# Building a Binder Against RuvC: A Round-by-Round Reading

The target is the crossover junction endodeoxyribonuclease RuvC from Bacteria, an enzyme that cuts Holliday junctions during DNA recombination. The binder is a two-helix minibinder. All structures and outcomes here are computed; nothing has been measured.

Target sequence: MTRILGIDPGSRITGYGLIEAEGNEVHYIKVGNIKTSTNSSFTDRLGIIFREISLIIEEYCPHEVAIEQVFMHRNPDSAIKLGQARGAAICAATNKLLPIFEYSPTQIKQAVVGHGHATKSQVQYMIRLLLKLTLTPTADEADALACAFCHSHTAFTFSEIAYSQKIIKRERGRGRYYR

Starting binder sequence: SLELIKLLKKIMEAILYAIIEILDSPNYNEEGEKILKRLVDIYYEVYGLYRKEVKKEIEEARQ

Structure prediction before any mutation:
Amino acid sequence: MTRILGIDPGSRITGYGLIEAEGNEVHYIKVGNIKTSTNSSFTDRLGIIFREISLIIEEYCPHEVAIEQVFMHRNPDSAIKLGQARGAAICAATNKLLPIFEYSPTQIKQAVVGHGHATKSQVQYMIRLLLKLTLTPTADEADALACAFCHSHTAFTFSEIAYSQKIIKRERGRGRYYR
Amino acid sequence: SLELIKLLKKIMEAILYAIIEILDSPNYNEEGEKILKRLVDIYYEVYGLYRKEVKKEIEEARQ
Repeated sequence: MTRILGIDPGSRITGYGLIEAEGNEVHYIKVGNIKTSTNSSFTDRLGIIFREISLIIEEYCPHEVAIEQVFMHRNPDSAIKLGQARGAAICAATNKLLPIFEYSPTQIKQAVVGHGHATKSQVQYMIRLLLKLTLTPTADEADALACAFCHSHTAFTFSEIAYSQKIIKRERGRGRYYR
Repeated sequence: SLELIKLLKKIMEAILYAIIEILDSPNYNEEGEKILKRLVDIYYEVYGLYRKEVKKEIEEARQ
């Protein structure tokens, strides 16, 4: 059983989705979004993202975090703010000692729709069908679920091997991991 | 094996592609919905085989 937190970062709205891979199935757990006021300072908005993601991790206890890669051909100011919001979400996960995995839009589309050139509408429809959702998630929530779904089909082998190797080294060492 | 894992992943992607083609059909109807439910069931059956093969590879790597 592996519980995955998917994150779709944004400075105003950050989407999140939780799924669980168990046996032959992937189960929906929760979606939501973190909204910040444009009347708040940008640094306060980053703090809100960090705290809310930390609370989600404490409540739902995911094992792994999946986050979408950022494309850099956008307005420079918007790209910087998005990167900072993304960094706040990543820091919340690393502060809780969770492994983080990044996926491109093409990887996510391939995993959810079966090809890398899928439309947003196709991704949203497929995620509702595959997770048997009774509600229509927002675009940010659907993107977060799609990222988590992509992870459930991609990276378990490497993540589990790396984690096991860290545990084995610590147990065989004289108490401390260096470097 | 890693080759079987790659094959199962390709099969899953092919099933997903078939599902989206049905959903995008202008004549989508109740019979199409029955086919979609069957394809989703088959998708997760193949996913189960994929998960077993990945777990097997992890266990072999630990030996």

## The site

The binder's first helix faces the target's Gln110–His115 stretch and the helix carrying Gln122, Tyr125, Met126 and Leu130. Its second helix runs past Leu129 and Leu130 towards Asn24, Val26, His153 and Thr157. Each round tests substitutions on the incumbent, the best design so far; the starting design is the first incumbent.

## The Asn24 edge and the Met126 patch

What happens with Tyr47Met/Gly48Leu/Arg62Gln, all in the binder's second helix? Tyr47 lies against the target's Asn24, Val26 and His153, and its side chain hydrogen-bonds to the backbone of Ser152. Gly48 grazes Asn24, and Arg62 lightly meets Glu160 and Ser164.

Prediction: a large predicted loss, so the incumbent stays. The model gives no trustworthy placement for the new side chains. Methionine cannot replace tyrosine's hydrogen bond, which may contribute, but the three substitutions are not separated.

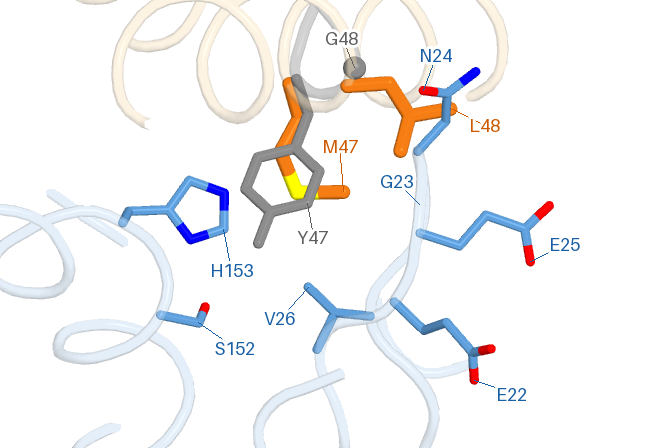
Close-up of Tyr47Met and Gly48Leu laid onto the earlier design's pose, with old side chains gray, new ones orange, and target residues including Asn24, Val26, Ser152 and His153 blue. These views use one predicted model apiece and draw its polar contacts as dashes; only those that persist from model to model count as bonds in the text.

Does trimming one carbon matter in Ile19Val? Ile19, in the first helix, rests on the target's Met126.

Prediction: no clear change in affinity is expected, and the incumbent stays. Val19 still rests on Met126, and the binder's Leu36 gains contact with Leu129. The likely reason is that both side chains are nonpolar and similar in size.

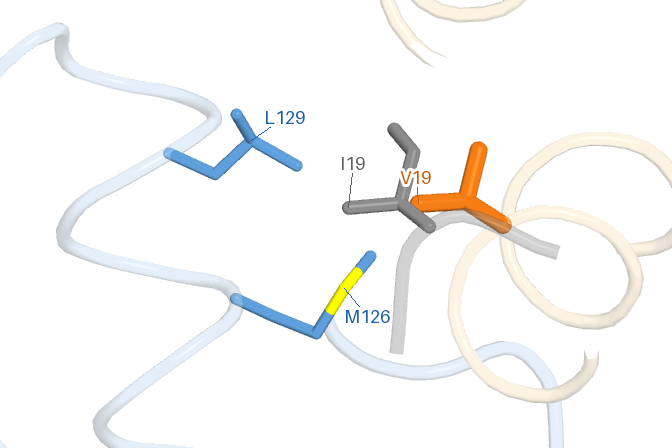
Close-up of Ile19Val near the target's Met126 and Leu129.

How does Leu36Pro/Tyr44Phe/Gly48Ala fare in the second helix? Leu36 has no steady target contact. Tyr44 lies against Glu25 and Val26, with a side-chain hydrogen bond to the backbone of Leu130. Gly48 only grazes Asn24.

Prediction: this is expected to enhance affinity, and all three substitutions carry forward in the new incumbent. Phe44 now sits on Leu130, Ala48 makes fuller contact with Asn24, and Pro36 lightly meets Leu129. Elsewhere, the binder's Glu33 gains a hydrogen bond to Tyr125 and a salt bridge with Arg128, while Val40 reaches Leu130. Some contacts go: Met12 with His153, Tyr47 with Val26, and Tyr50's hydrogen bond to the backbone of His153. The added contacts may outweigh these, but no single substitution can take the credit.

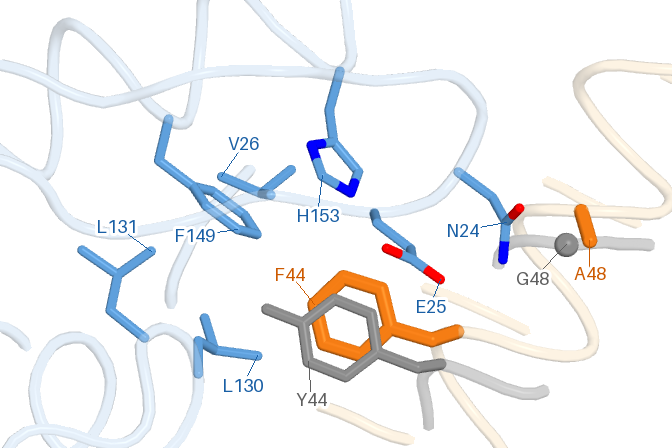
Close-up of Tyr44Phe and Gly48Ala beside target residues including Asn24, Val26, Leu130 and Phe149.

## The His153 side and the Leu130 surface

Can a charge replace an aromatic ring in Tyr50Glu? In the incumbent, Tyr50 of the second helix has only light contact with the target's His153 and Thr157.

Prediction: a large predicted loss; the incumbent stays. Glu50 has no reliable modelled position. It swaps an aromatic ring for a negative charge, but the light contacts of Tyr50 do not explain so large an effect.

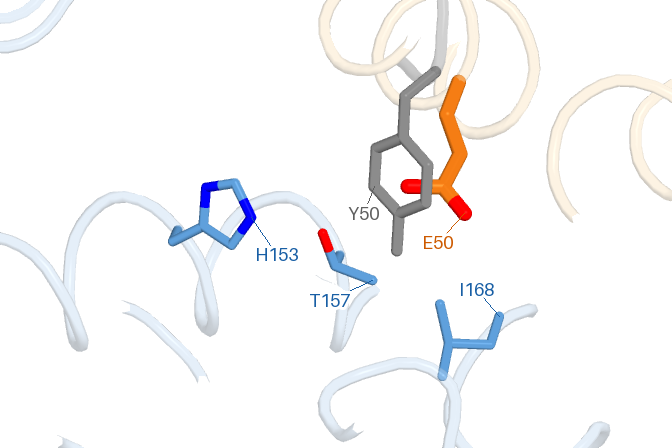
Close-up of Tyr50Glu near the target's His153, Thr157 and Ile168.

What does a much larger side chain do in Val40Tyr? Val40, in the second helix, sits against the target's Leu130.

Prediction: affinity is expected to fall sharply, and the incumbent is kept. No dependable pose emerges for Tyr40. Its bulk and polar hydroxyl probably suit this nonpolar spot less well than compact valine.

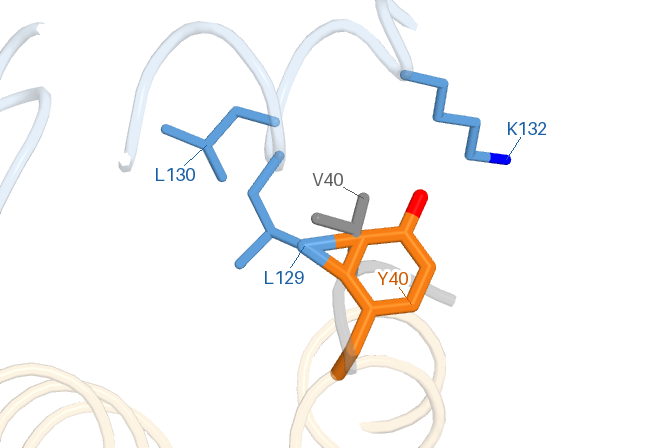
Close-up of Val40Tyr near the target's Leu129, Leu130 and Lys132.

Is there room for a ring in Leu16Phe? Leu16, in the first helix, nestles among the target's Val112, Val113, Gly114, Met126 and Leu130.

Prediction: a large predicted loss, leaving the incumbent in place. Phe16 cannot be placed with confidence. Since both side chains are nonpolar, the ring's size and shape are the likelier problem.

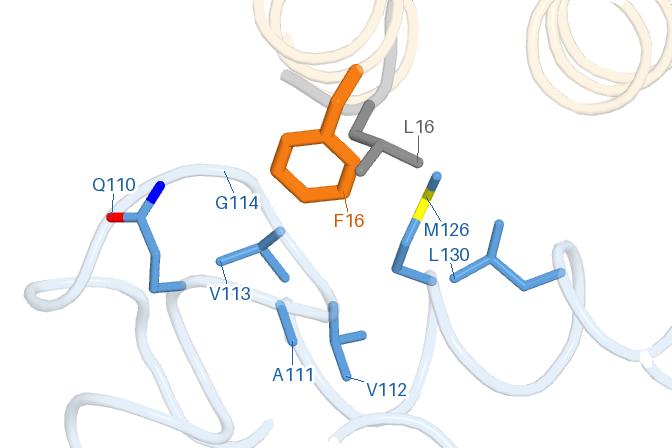
Close-up of Leu16Phe among target residues including Val112, Val113, Gly114, Met126 and Leu130.

## The Arg128 and Gly114 corners

What follows from Glu33His? Glu33, in the loop between the binder's helices, hydrogen-bonds to the target's Tyr125 and forms a salt bridge with Arg128.

Prediction: this is expected to reduce affinity greatly, so the incumbent stays. His33 finds no steady target contact, and the binder's Arg51 loses its contacts with Gly23 and Asn24. Histidine lacks the negative charge that pairs with Arg128, a plausible part of the loss.

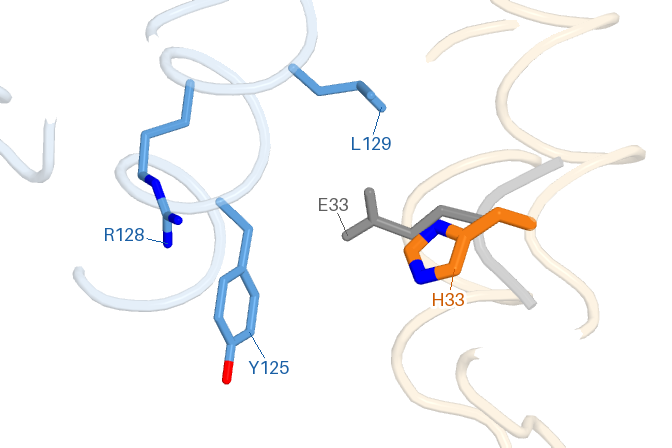
Close-up of Glu33His near the target's Tyr125, Arg128 and Leu129.

Can an aliphatic side chain stand in for the ring in Tyr17Ile? Tyr17, in the first helix, lies against the target's His115 and shares a backbone-to-backbone hydrogen bond with Val113.

Prediction: a predicted gain. Tyr17Ile joins the earlier three substitutions in the new incumbent. Ile17 rests on Gly114, but both former contacts disappear. So do Glu13's contact with Gln110, Leu16's with Val112, and Glu33's hydrogen bond to Tyr125. The listed contacts do not explain the improvement.

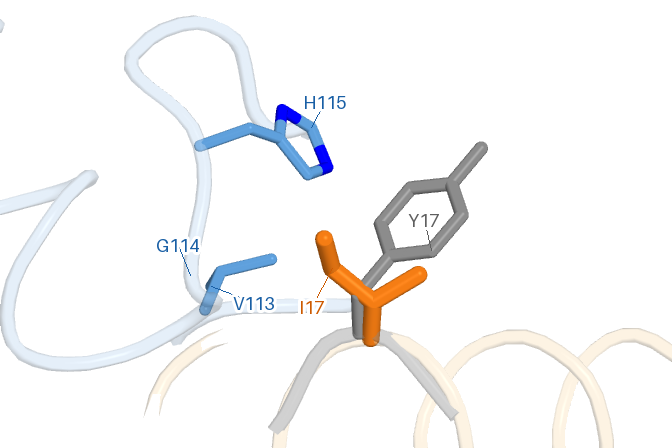
Close-up of Tyr17Ile near the target's Val113, Gly114 and His115.

## The His153 contact and the Val113 pocket

What becomes of Tyr43Pro/Glu57Gln/Arg62Phe in the second helix? Tyr43 touches the target's Leu130 and His153 and hydrogen-bonds to His153. Glu57 and Arg62 have no steady target contact.

Prediction: a large predicted loss; the incumbent stays. None of the new residues has a trustworthy position. Proline commonly disrupts the middle of a helix and cannot supply tyrosine's hydrogen bond, though the other two substitutions may also matter.

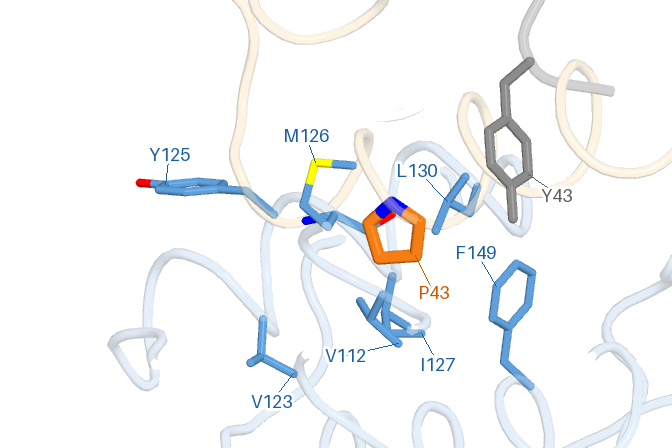
Close-up of Tyr43Pro laid onto the earlier design's pose, near target residues including Met126, Leu130 and Phe149.

How do Leu16Met/Arg51Asn/Gln63Leu perform together? Leu16 meets the target's Val113, Gly114, Met126 and Leu130. Arg51, in the second helix, touches Gly23, Asn24 and Phe156, and its side chain hydrogen-bonds to the backbone of Gly23. Gln63, at the binder's tail, has no steady target contact.

Prediction: a predicted loss, with the incumbent unchanged. Met16 keeps its neighbors and adds Ala111 and Val112, while Asn51 retains only a hydrogen bond to Asn24. Leu63 remains without steady contact. Phe44 loses Phe149, and Lys55 loses Phe156. The shorter Asn51 may be a cause, but this combination cannot prove it.

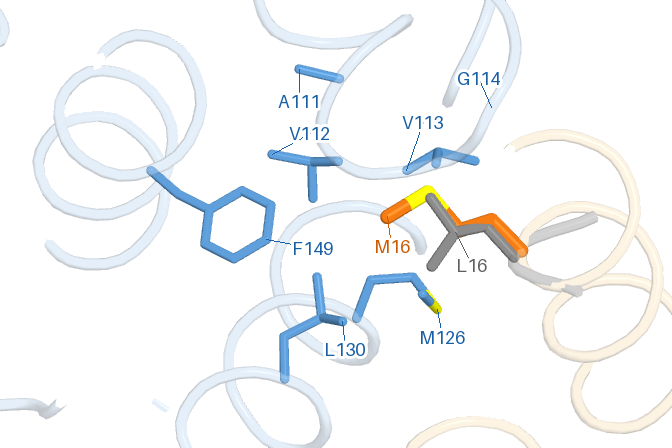
Close-up of Leu16Met near target residues including Ala111, Val113, Met126 and Leu130.

Can a polar side chain serve in the pocket, as in Lys6Arg/Leu16Gln/Glu33Asp? Lys6, in the first helix, has no steady target contact. Leu16 has the same neighbors as before, and Glu33 holds its salt bridge with Arg128.

Prediction: affinity is expected to stay about the same, and the incumbent is retained. Gln16 hydrogen-bonds to the backbone of Ala111, Val112 and Gly114, but gives up Met126 and Leu130. Arg6 and Asp33 make no steady contact. The binder's Glu30 now pairs with Arg128, Asp41 pairs with Lys132, and Leu23 gains Leu129, while Phe44 loses Phe149. These exchanges may balance, though the individual effects remain unknown.

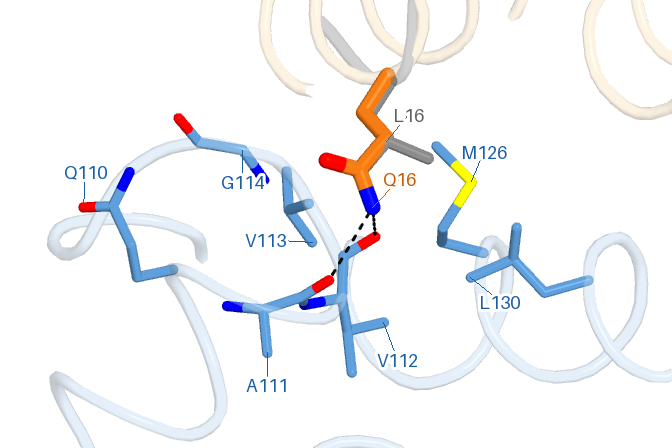
Close-up of Leu16Gln near target residues including Ala111, Val112, Gly114, Met126 and Leu130.

What does Tyr43Ile do alone? Tyr43 still touches Leu130 and His153 and hydrogen-bonds to His153.

Prediction: a steep drop in affinity is expected, and the incumbent remains. Ile43 has no confident placement. Isoleucine is nonpolar but has neither a ring nor a hydrogen-bonding side chain, which likely makes it a poor substitute here.

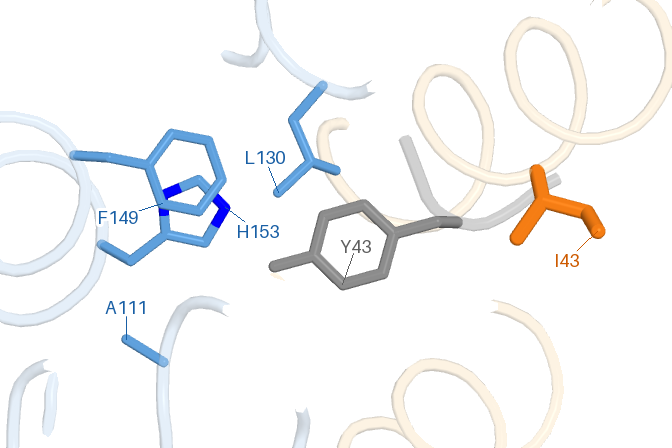
Close-up of Tyr43Ile laid onto the earlier design's pose, near the target's Ala111, Leu130, Phe149 and His153.

## The Gln122 end and the pocket beside it

What is the combined effect of Asp24Glu/Glu33Ile/Gln63Asn? Asp24, at the end of the first helix, hydrogen-bonds to the target's Gln122. Glu33 pairs with Arg128, and Gln63 has no steady contact.

Prediction: this is expected to reduce affinity, so the incumbent stays. Glu24 keeps the hydrogen bond and touches Gln122 more fully; Ile33 and Asn63 make no steady contact. Glu13 gains contact with Gln110, while Val40 loses Leu130. Loss of the charge pairing at Arg128 is a possible reason, not an isolated one.

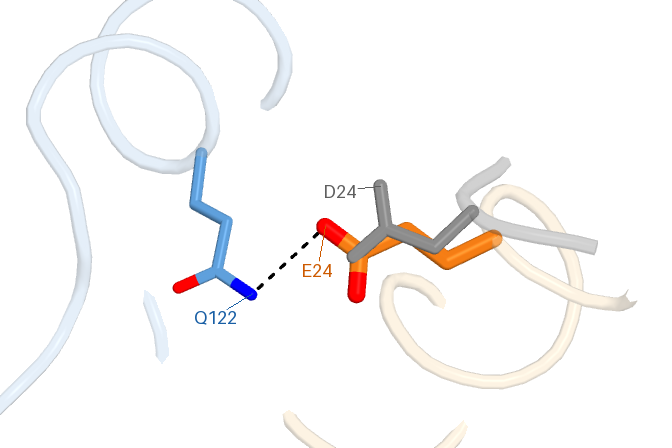
Close-up of Asp24Glu, from the combined round, near the target's Gln122.

And Asp24Glu by itself? The starting point is again Asp24's hydrogen bond to Gln122.

Prediction: no clear change is predicted, and the incumbent stays. Glu24 keeps that bond and adds contact with Gln122. Both residues are acidic, which probably explains the tolerance. The previous round's loss therefore likely involves Glu33Ile, Gln63Asn or both.

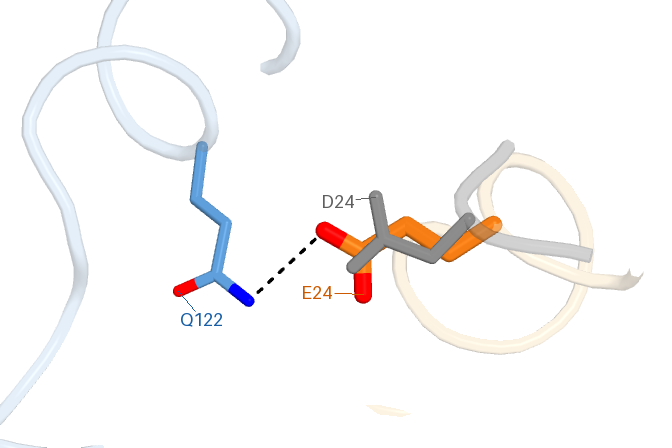
Close-up of Asp24Glu, as a lone substitution, near the target's Gln122.

What does a charge do in Leu16Asp? Leu16 touches Val113, Gly114, Met126 and Leu130.

Prediction: a large predicted loss; the incumbent is kept. Asp16 has no reliable pose. A small, negatively charged side chain is likely a poor match for these mostly nonpolar neighbors.

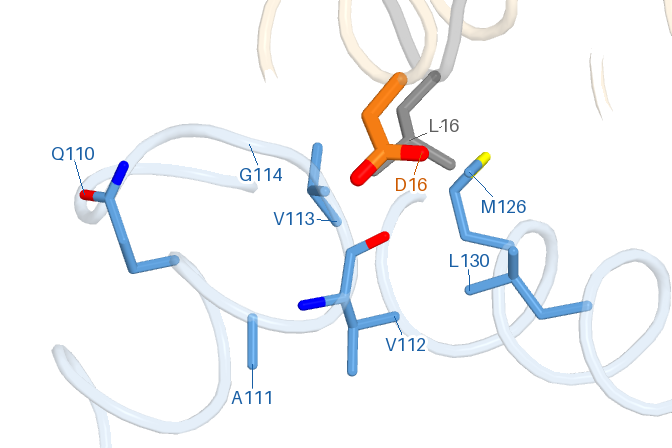
Close-up of Leu16Asp among target residues including Val113, Gly114, Met126 and Leu130.

## The final design

The overall best carries Leu36Pro, Tyr44Phe, Gly48Ala and Tyr17Ile, with a large predicted gain over the starting design.

Final binder sequence: SLELIKLLKKIMEAILIAIIEILDSPNYNEEGEKIPKRLVDIYFEVYALYRKEVKKEIEEARQ

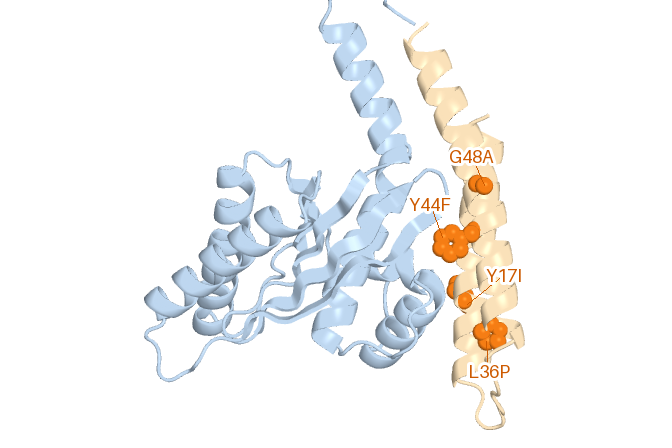
The whole final complex, with the target pale blue, the binder pale orange, and side chains that differ from the start shown as orange spheres.

## What this target wants from a binder

In the first helix, the predictions favor leucine at position 16, against Val113, Gly114, Met126 and Leu130. Phenylalanine and aspartate fare badly there; glutamine is tolerated only in a combination, and methionine's own effect is unresolved. Position 17 favors isoleucine over tyrosine, position 19 accepts isoleucine or valine, and position 24 accepts either acid facing Gln122.

In the second helix, Tyr43 appears important beside Leu130 and His153, and Tyr50 also resists replacement by glutamate. Position 40 favors compact valine over tyrosine. Phe44 and Ala48 belong to a favorable set, but their separate contributions are unknown. Keeping Tyr47 and Arg51 is prudent, although their replacements are tested only in combinations.

In the loop, an acid at position 33 can pair with Arg128. Histidine is strongly disfavored; aspartate is tolerated in a combination where Glu30 takes over that pairing. Overall, the predictions favor fitted nonpolar side chains around Met126 and Leu130, tyrosine near His153, and negative charge near Arg128. They advise against oversized or charged side chains in the Leu16 pocket and against giving up Tyr43.